Client: The surface my nanobody covers is a mostly helical face of a bacterial protein, the pEK499-p136 HEPN domain-containing protein.

Target: MMYEEVIRDFAQRTQKNLQAIEYLLKERKEGREVPEVFETTQLVNSTLGLLVFPQQQFVNDIPETPINELKKMGWPVPKACSAFPQVKNLNQLIRNLRNAIAHFNIEFIGDGQNQVSFIKVWNCRDNRKTWEAKLSVSDLQSITERFIELLLNK

Starting nanobody: QVQLQESGGGLVQPGGSLRLSCAASGFTEDIFAMGWFRQAPGKEREFVAASSRSGVRTNYADSVKGRFTISTDNAKNTVYLQMNSLNSGDTAVYYCAASTRLLTVSSDEDRYDYWGQGTQVTVSS

Predicted structure:
């Protein structure tokens, strides 16, 4: 199986697993006995895996769609920390997210009810932050949906 | 707290087209999907269409598939419903709804936590 086929297969199976979680949540609400599932944890894990799994060459080919068009196209634009410049395009956004995840520069922020509501991610160079952003769980869902579509169309 | 404001309703001839808009304001970080429901006089409110916030996942009622298109503009926190080939059966008050439920683009109105005031669509011969 070629690397592109493996990447598409990974994205497709991730999408199917998230659909299975949604199905189980519906069954539980209808009173059926189903295995306990943790939808936010699964979404976070899926997003982290999808961003890191592709090889660097594949990431290099991600479109340079300008930042001012991303929201219209369904991508979240993370709220920039005032101390750091905003990313310029989609390629830079994905690279920055992937780099943060790969270096474990990630913090989970709760809502006071033992649930994750935001994640904070950052990049460092020479022990100094070079970029930082905050993403809601809804932003993560949007990234996952759009990134899966991007991977499936390659 | 999220507030939803519909616009674009009105009177249209059979076979005509209309575009509804719904803008969300307030704390929108918890919104995962937005959609449209409608209620004709004397009938129960029914699902029309919904979209995930990204626009990738959509769901349509069978009665509107191929005629209606839902779309999103997240820069404006707005969802649109393009309604084509309208007929008298489409006459109703159309309500915008927003869901805080992760991973769902549901036809079940119980999954929607915020509702607009509605906008009237009338298809008259």
């Amino acid at each position: 199986m070629m690397y592109e086929e493996v990447i598409r297969d990974f994205a497709q199976r991730t999408q199917k697993n998230l659909q299975a979680i949604e199905y189980l949540l519906k069954e539980r609400k209808e009173g059926r006995e189903v295995p306990e599932v943790f939808e936010t944890t699964q979404l976070v894990n899926s997003t982290l895996g999808l961003l890191v799994f592709p090889q660097q060459q594949f990431v290099n080919d991600i479109p340079e769609t300008p930042i001012n068009e991303l929201k219209k196209m369904g991508w979240p634009v993370p709220k920039a920390c005032s101390a750091f410049p905003q990313v310029k395009n989609l390629n830079q956004l994905i690279r920055n997210l992937r780099n943060a995840i790969a270096h474990f520069n990630i913090e989970f922020i709760g809502d006071g009810q033992n649930q994750v509501s935001f994640i904070k991610v950052w990049n460092c160079r020479d022990n100094r932050k070079t970029w930082e952003a905050k993403l809601s769980v809804s932003d993560l869902q949007s990234i996952t949906e759009r990134f899966i579509e991007l991977l499936l169309n390659k | 707290q999220v507030q939803l404001q519909e616009s674009g309703g009105g009177l249209v001839q059979p076979g005509g087209s209309l575009r509804l808009s719904c803008a969300a304001s307030g704390f929108t970080e918890d919104i995962f999907a937005m959609g449209w429901f409608r209620q004709a006089p004397g009938k129960e409110r029914e699902f029309v269409a919904a979209s995930s916030r990204s626009g990738v996942r959509t769901n349509y009622a069978d009665s509107v598939k191929g005629r209606f298109t839902i779309s999103t503009d997240n820069a404006k926190n707005t969802v649109y419903l393009q309604m084509n080939s309208l007929n008298s059966g489409d006459t109703a008050v159309y309500y915008c709804a927003a869901s805080t439920r992760l991973l769902t683009v549901s036809s079940d109105e119980d999954r929607y936590d915020y509702w607009g005031q509605g906008t009237q669509v009338t298809v008259s011969s």

Consultant: Every structure and binding change here is computed, with nothing measured. Numbering is sequential along each chain, without an antibody scheme. The parent sequence means the best design so far.

Client: If the parent sequence acquires Ser54Glu, which way does predicted binding move?

Consultant: Sharply downward, most likely. In CDR2, Ser54 rests against target Ser142, hydrogen-bonds to Glu145 and makes a backbone hydrogen bond with Arg146. The mutant has no reliable placement. Glutamate probably crowds this spot and repels Glu145.

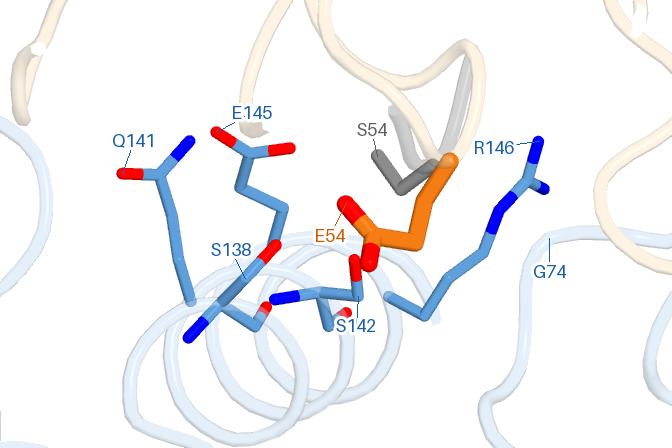
Ser54Glu overlaid on the parent pose near target Ser142, Glu145 and Arg146, with the old side chain gray, the new orange and target residues blue. These views use one predicted model apiece and draw its polar contacts as dashes; the text goes by what most predictions agree on, which may be fewer bonds.

Client: Is the binder improved by Leu102Phe?

Consultant: It appears not; predicted binding worsens greatly. Leu102, in CDR3, packs against target Glu39 and Leu43, while the mutant finds no convincing fit. A rigid ring may be too bulky here.

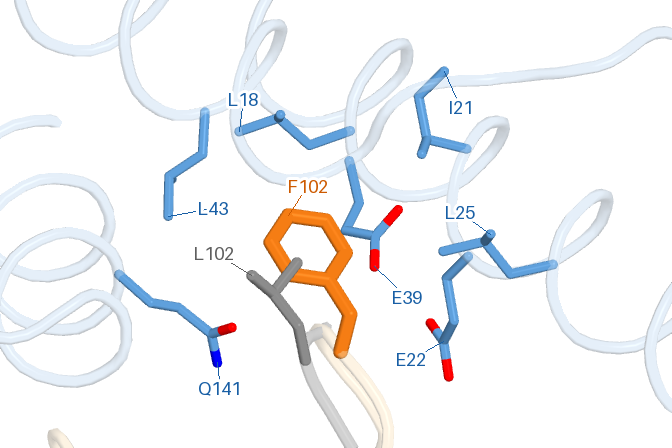
Leu102Phe near target Glu39 and Leu43.

Client: Does Glu29Asp+Phe32Thr give the target a stronger predicted partner?

Consultant: Yes, a stronger one. Both swaps are in CDR1. Asp29 keeps the salt bridge to target Lys79, while Thr32 retains Ser138 from Phe32's packing against Val137, Ser138 and Gln141. Binder Val56 now reaches Glu149, and Leu102 reaches Val137. Smaller side chains may let the loops settle better, though neither swap can be credited alone. This becomes the parent sequence.

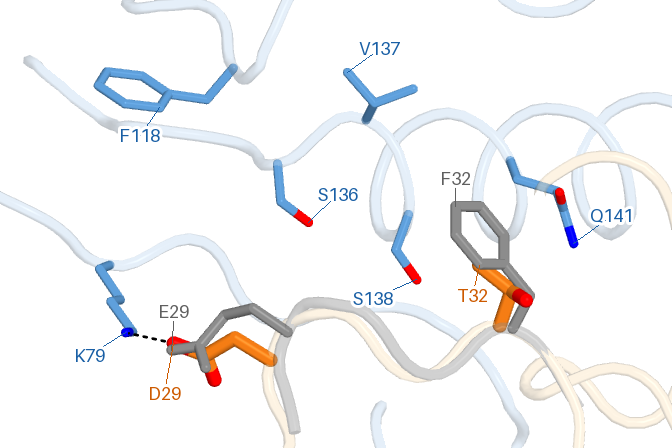
Glu29Asp+Phe32Thr near target Lys79, Val137, Ser138 and Gln141.

Client: Does Leu102Gly give better predicted affinity than that parent?

Consultant: No, far poorer, with no dependable docking. Leu102 now lies against target Glu39, Thr40, Leu43 and Val137. Glycine presumably leaves that partly hydrophobic patch unfilled.

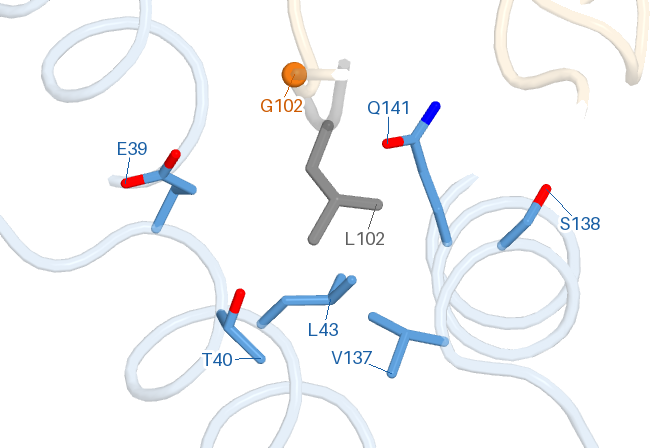
Leu102Gly overlaid on the parent pose near target Glu39, Thr40, Leu43 and Val137.

Client: Does Arg57Ser make the binder less effective?

Consultant: Yes, much less, by prediction. Arg57, in CDR2, forms a salt bridge with target Glu22 and leans on Glu145. Serine is short and neutral, which may explain why the mutant's position is uncertain.

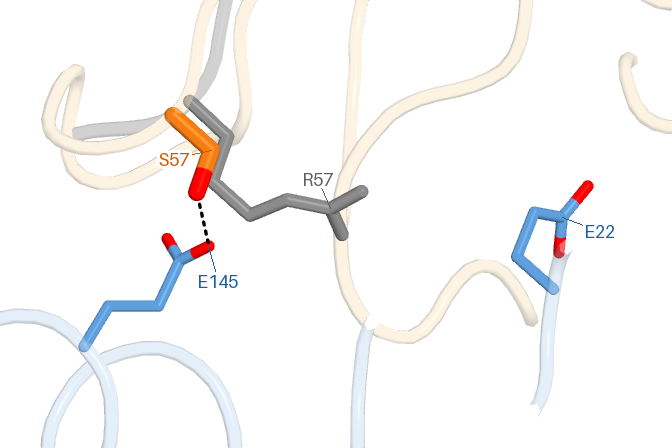
Arg57Ser near target Glu22 and Glu145.

Client: Suppose the parent gains Leu102Ile. Where does predicted binding go?

Consultant: Upward, most likely. Isoleucine touches the same target residues as leucine: Glu39, Thr40, Leu43 and Val137. The contacts don't explain the gain, though branching nearer the backbone might fit more snugly. Ile102 is carried forward.

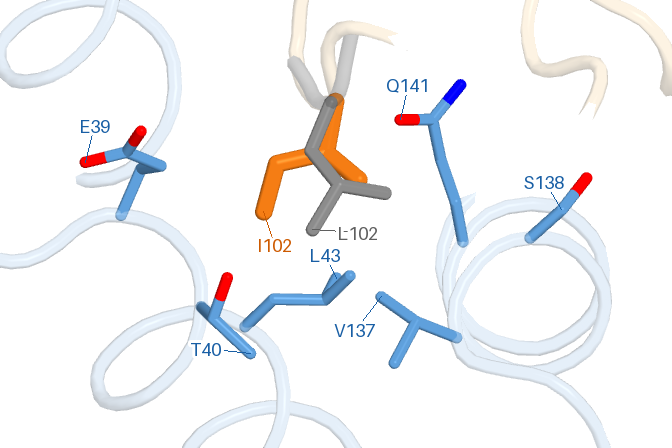
Leu102Ile near target Glu39, Thr40, Leu43 and Val137.

Client: Would Arg57Ala improve the binder?

Consultant: Apparently not; predicted binding falls steeply, and no trustworthy complex emerges. Alanine, like serine, cannot pair with target Glu22 and probably falls short of Glu145.

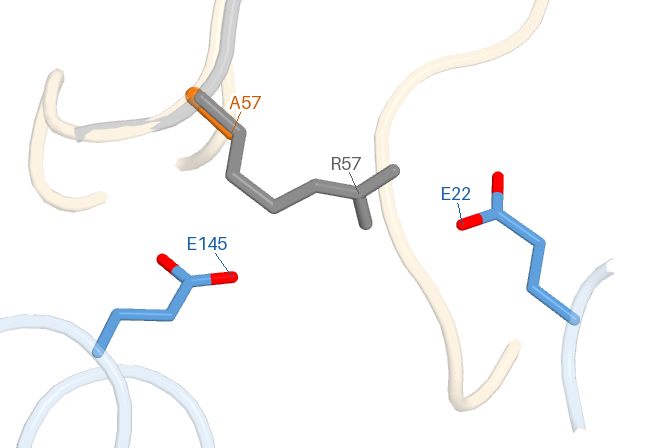
Arg57Ala overlaid on the parent pose near target Glu22 and Glu145.

Client: Does Thr32Tyr+Ile102Leu make a stronger predicted partner?

Consultant: No, a far weaker one, without a settled position. In the parent, Thr32 packs against target Ser138 and makes a backbone hydrogen bond with Gln141, while Ile102 fills its patch. Leu102 worked alongside Thr32 earlier, which points to tyrosine. Since the starting design accommodates phenylalanine there, ring size alone is an incomplete explanation.

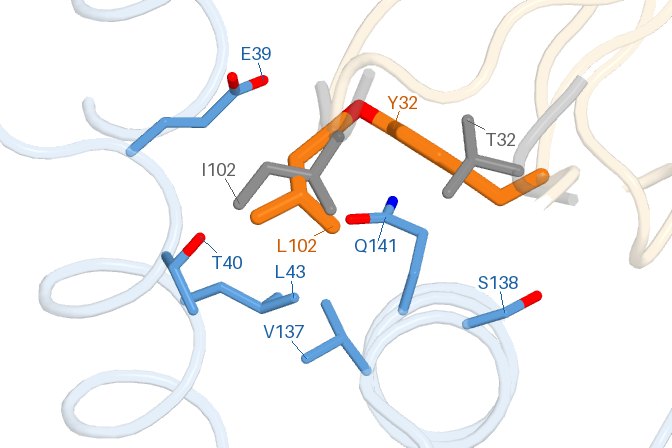
Thr32Tyr+Ile102Leu near target Leu43, Val137, Ser138 and Gln141.

Client: Is predicted affinity better with Ser54Met+Ile102Lys?

Consultant: No, much poorer, and the docking is unreliable. Methionine lacks the hydroxyl Ser54 offers target Glu145, and lysine brings a charge to where Ile102 meets Leu43 and Val137. Either could be responsible.

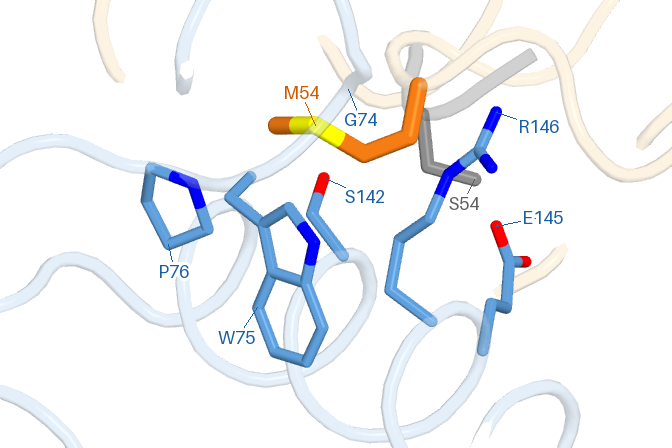
Ser54Met overlaid on the parent pose near target Ser142, Glu145 and Arg146.

Client: Does Asp29Asn+Arg57Gln leave the binder less effective?

Consultant: Yes, far less in the prediction, with no clear placement. The swaps neutralize the binder's side of two salt bridges, Asp29 to target Lys79 and Arg57 to Glu22. Losing Arg57 may suffice, so this says little about Asn29.

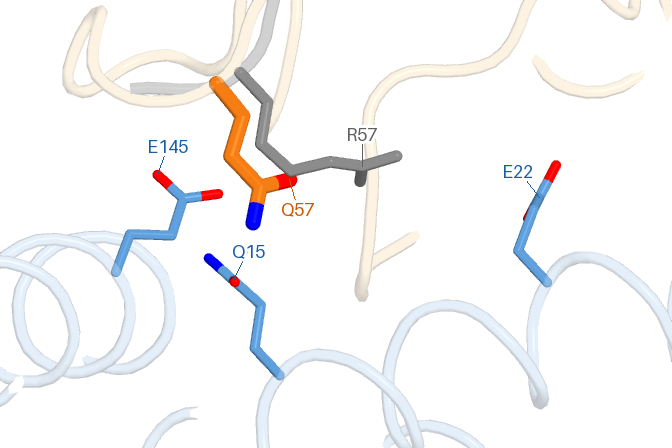
Arg57Gln near target Glu22 and Glu145.

Client: With Arg57Asp+Asp108Asn, which direction does predicted binding take?

Consultant: Steeply downward, most likely, and the fit is unresolved. Aspartate would face target Glu22 with a like charge, while asparagine forfeits the salt bridge from CDR3's Asp108 to target Lys29. Their effects can't be separated.

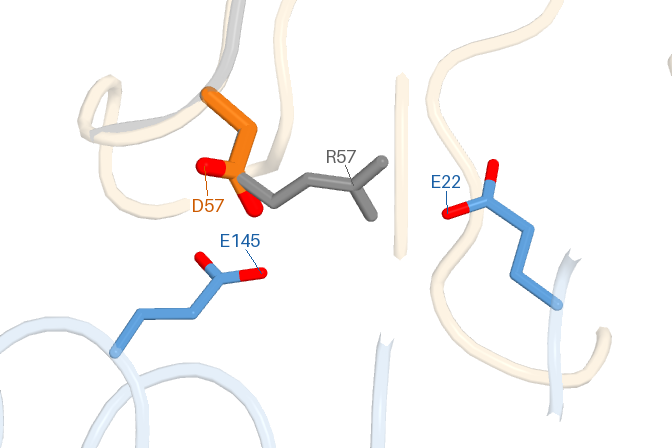
Arg57Asp overlaid on the parent pose near target Glu22 and Glu145.

Client: Is Arg57Glu an improvement?

Consultant: It appears not; predicted binding is far worse, with no credible arrangement. An acid beside target Glu22 and Glu145 probably turns arginine's attraction into repulsion.

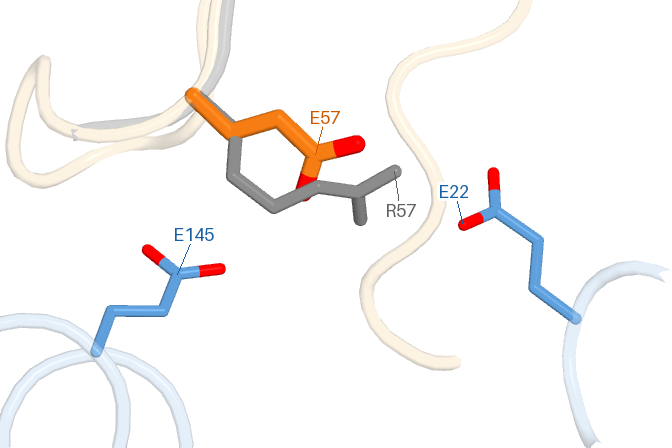
Arg57Glu overlaid on the parent pose near target Glu22 and Glu145.

Client: Would the target find a stronger predicted partner in Ser52Thr+Arg53Gln?

Consultant: No, a much weaker one that cannot be placed reliably. In CDR2, Ser52 hydrogen-bonds to target Glu145, and Arg53 to Ser138. Threonine's extra methyl or glutamine's shorter reach could disturb those bonds.

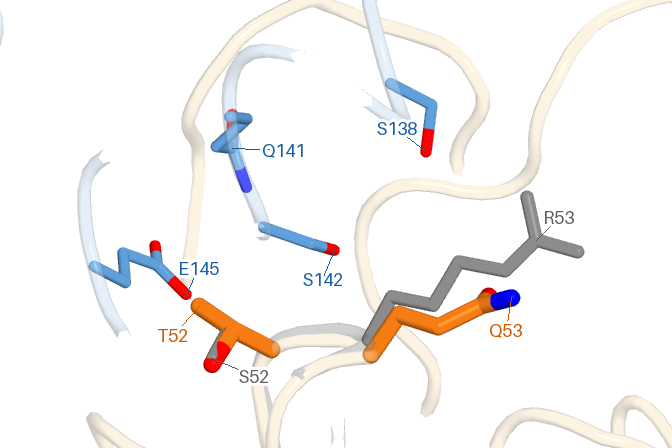
Ser52Thr+Arg53Gln overlaid on the parent pose near target Ser138 and Glu145.

Client: Does Thr32Ser bring better predicted affinity?

Consultant: No, about equal. Serine only grazes target Ser138 and Gln141, which threonine engages more fully, but binder Thr104 gains packing against Glu22, perhaps compensating. The parent keeps Thr32.

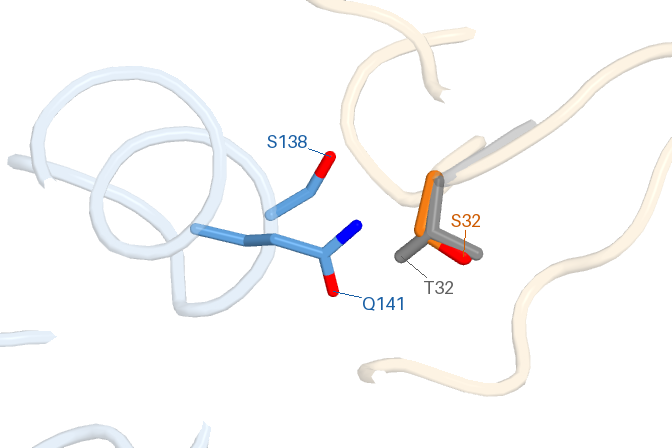
Thr32Ser near target Ser138 and Gln141.

Client: Is the binder less effective with Arg53Asn?

Consultant: Yes, predicted to be much less so. Arginine's hydrogen bond to target Ser138 gives way to faint contact with Ser138 and Ser142, and binder Val56 loses Glu149. Asparagine may be too short to steady CDR2.

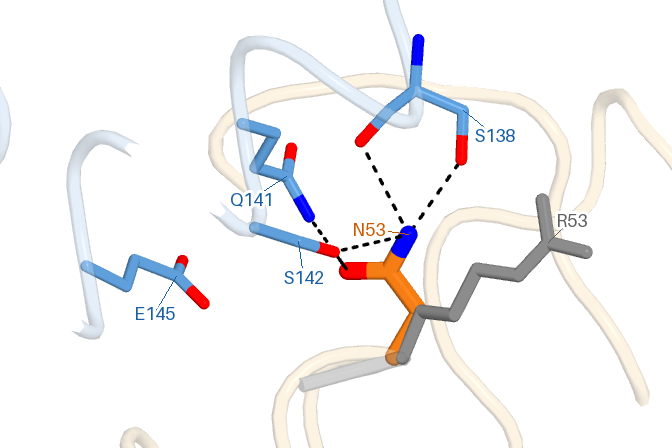
Arg53Asn near target Ser138 and Ser142.

Client: If the parent takes Arg57Lys, how does predicted binding shift?

Consultant: Far downward, most likely, leaving no dependable complex. Lysine keeps the positive charge, so target Glu22 and Glu145 seem also to need arginine's reach or its flat, hydrogen-bonding guanidinium group.

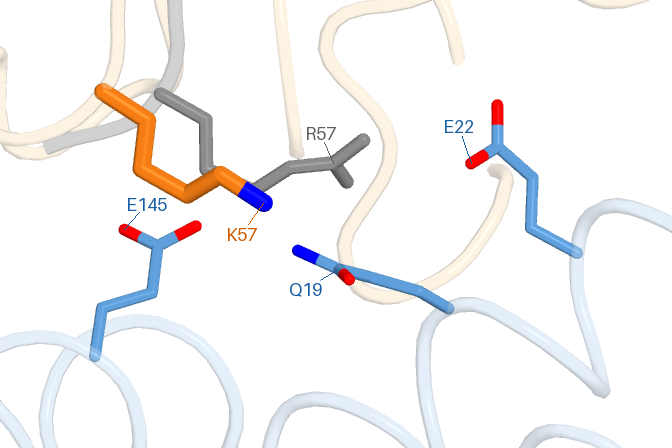
Arg57Lys near target Glu22 and Glu145.

Client: Does Arg111Ser improve the binder?

Consultant: It appears so; predicted binding strengthens. Arg111, in CDR3, merely brushes target Lys29, a like charge, whereas serine hydrogen-bonds to it. That probably trades repulsion for attraction, and the swap is kept.

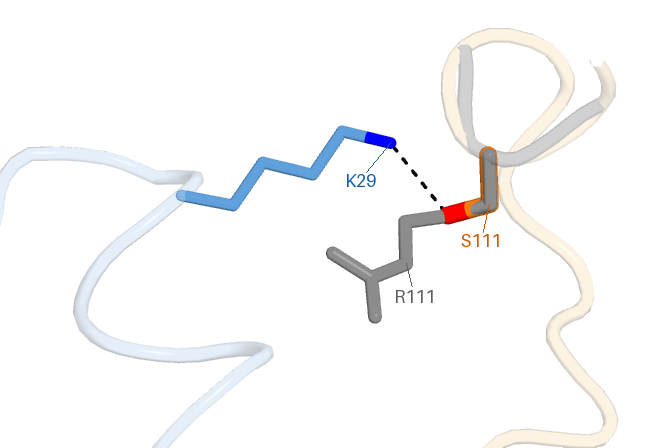
Arg111Ser near target Lys29.

Client: Which design comes out best?

Consultant: Glu29Asp+Phe32Thr+Leu102Ile+Arg111Ser, predicted to bind far better than the start, with a confidently modelled interface.

Final nanobody: QVQLQESGGGLVQPGGSLRLSCAASGFTDDITAMGWFRQAPGKEREFVAASSRSGVRTNYADSVKGRFTISTDNAKNTVYLQMNSLNSGDTAVYYCAASTRILTVSSDEDSYDYWGQGTQVTVSS

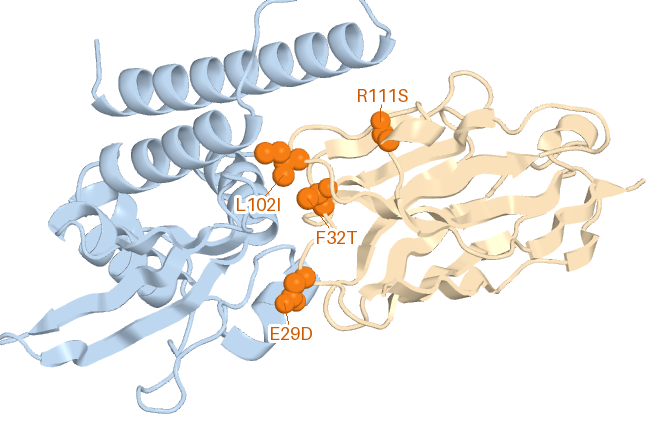
The final complex, with the target pale blue, the binder pale orange and side chains that differ from the start as orange spheres.

Client: What does this target want from a binder?

Consultant: The predictions favor Arg57 against target Glu22 and Glu145, where even lysine falls short, and a medium, branched hydrophobe at binder position 102, preferably isoleucine, against Leu43 and Val137. Beside it, binder Leu103 covers target Leu18 and Ile21, though it is never varied.

In CDR2, they favor small hydroxyls at 52 and 54 facing target Glu145, with the evidence clearer for 54. Arg53 is preferred to asparagine, although its Ser138 bond is absent from the final model. In CDR1, an acid at 29 pairs with target Lys79, and threonine or serine suits 32. Target Lys29 is well served by binder Asp108 and Ser111.

They disfavor replacing Arg57, long side chains at 54, tyrosine at 32, phenylalanine or glycine at 102, and a positive charge at 111 facing the target's lysine.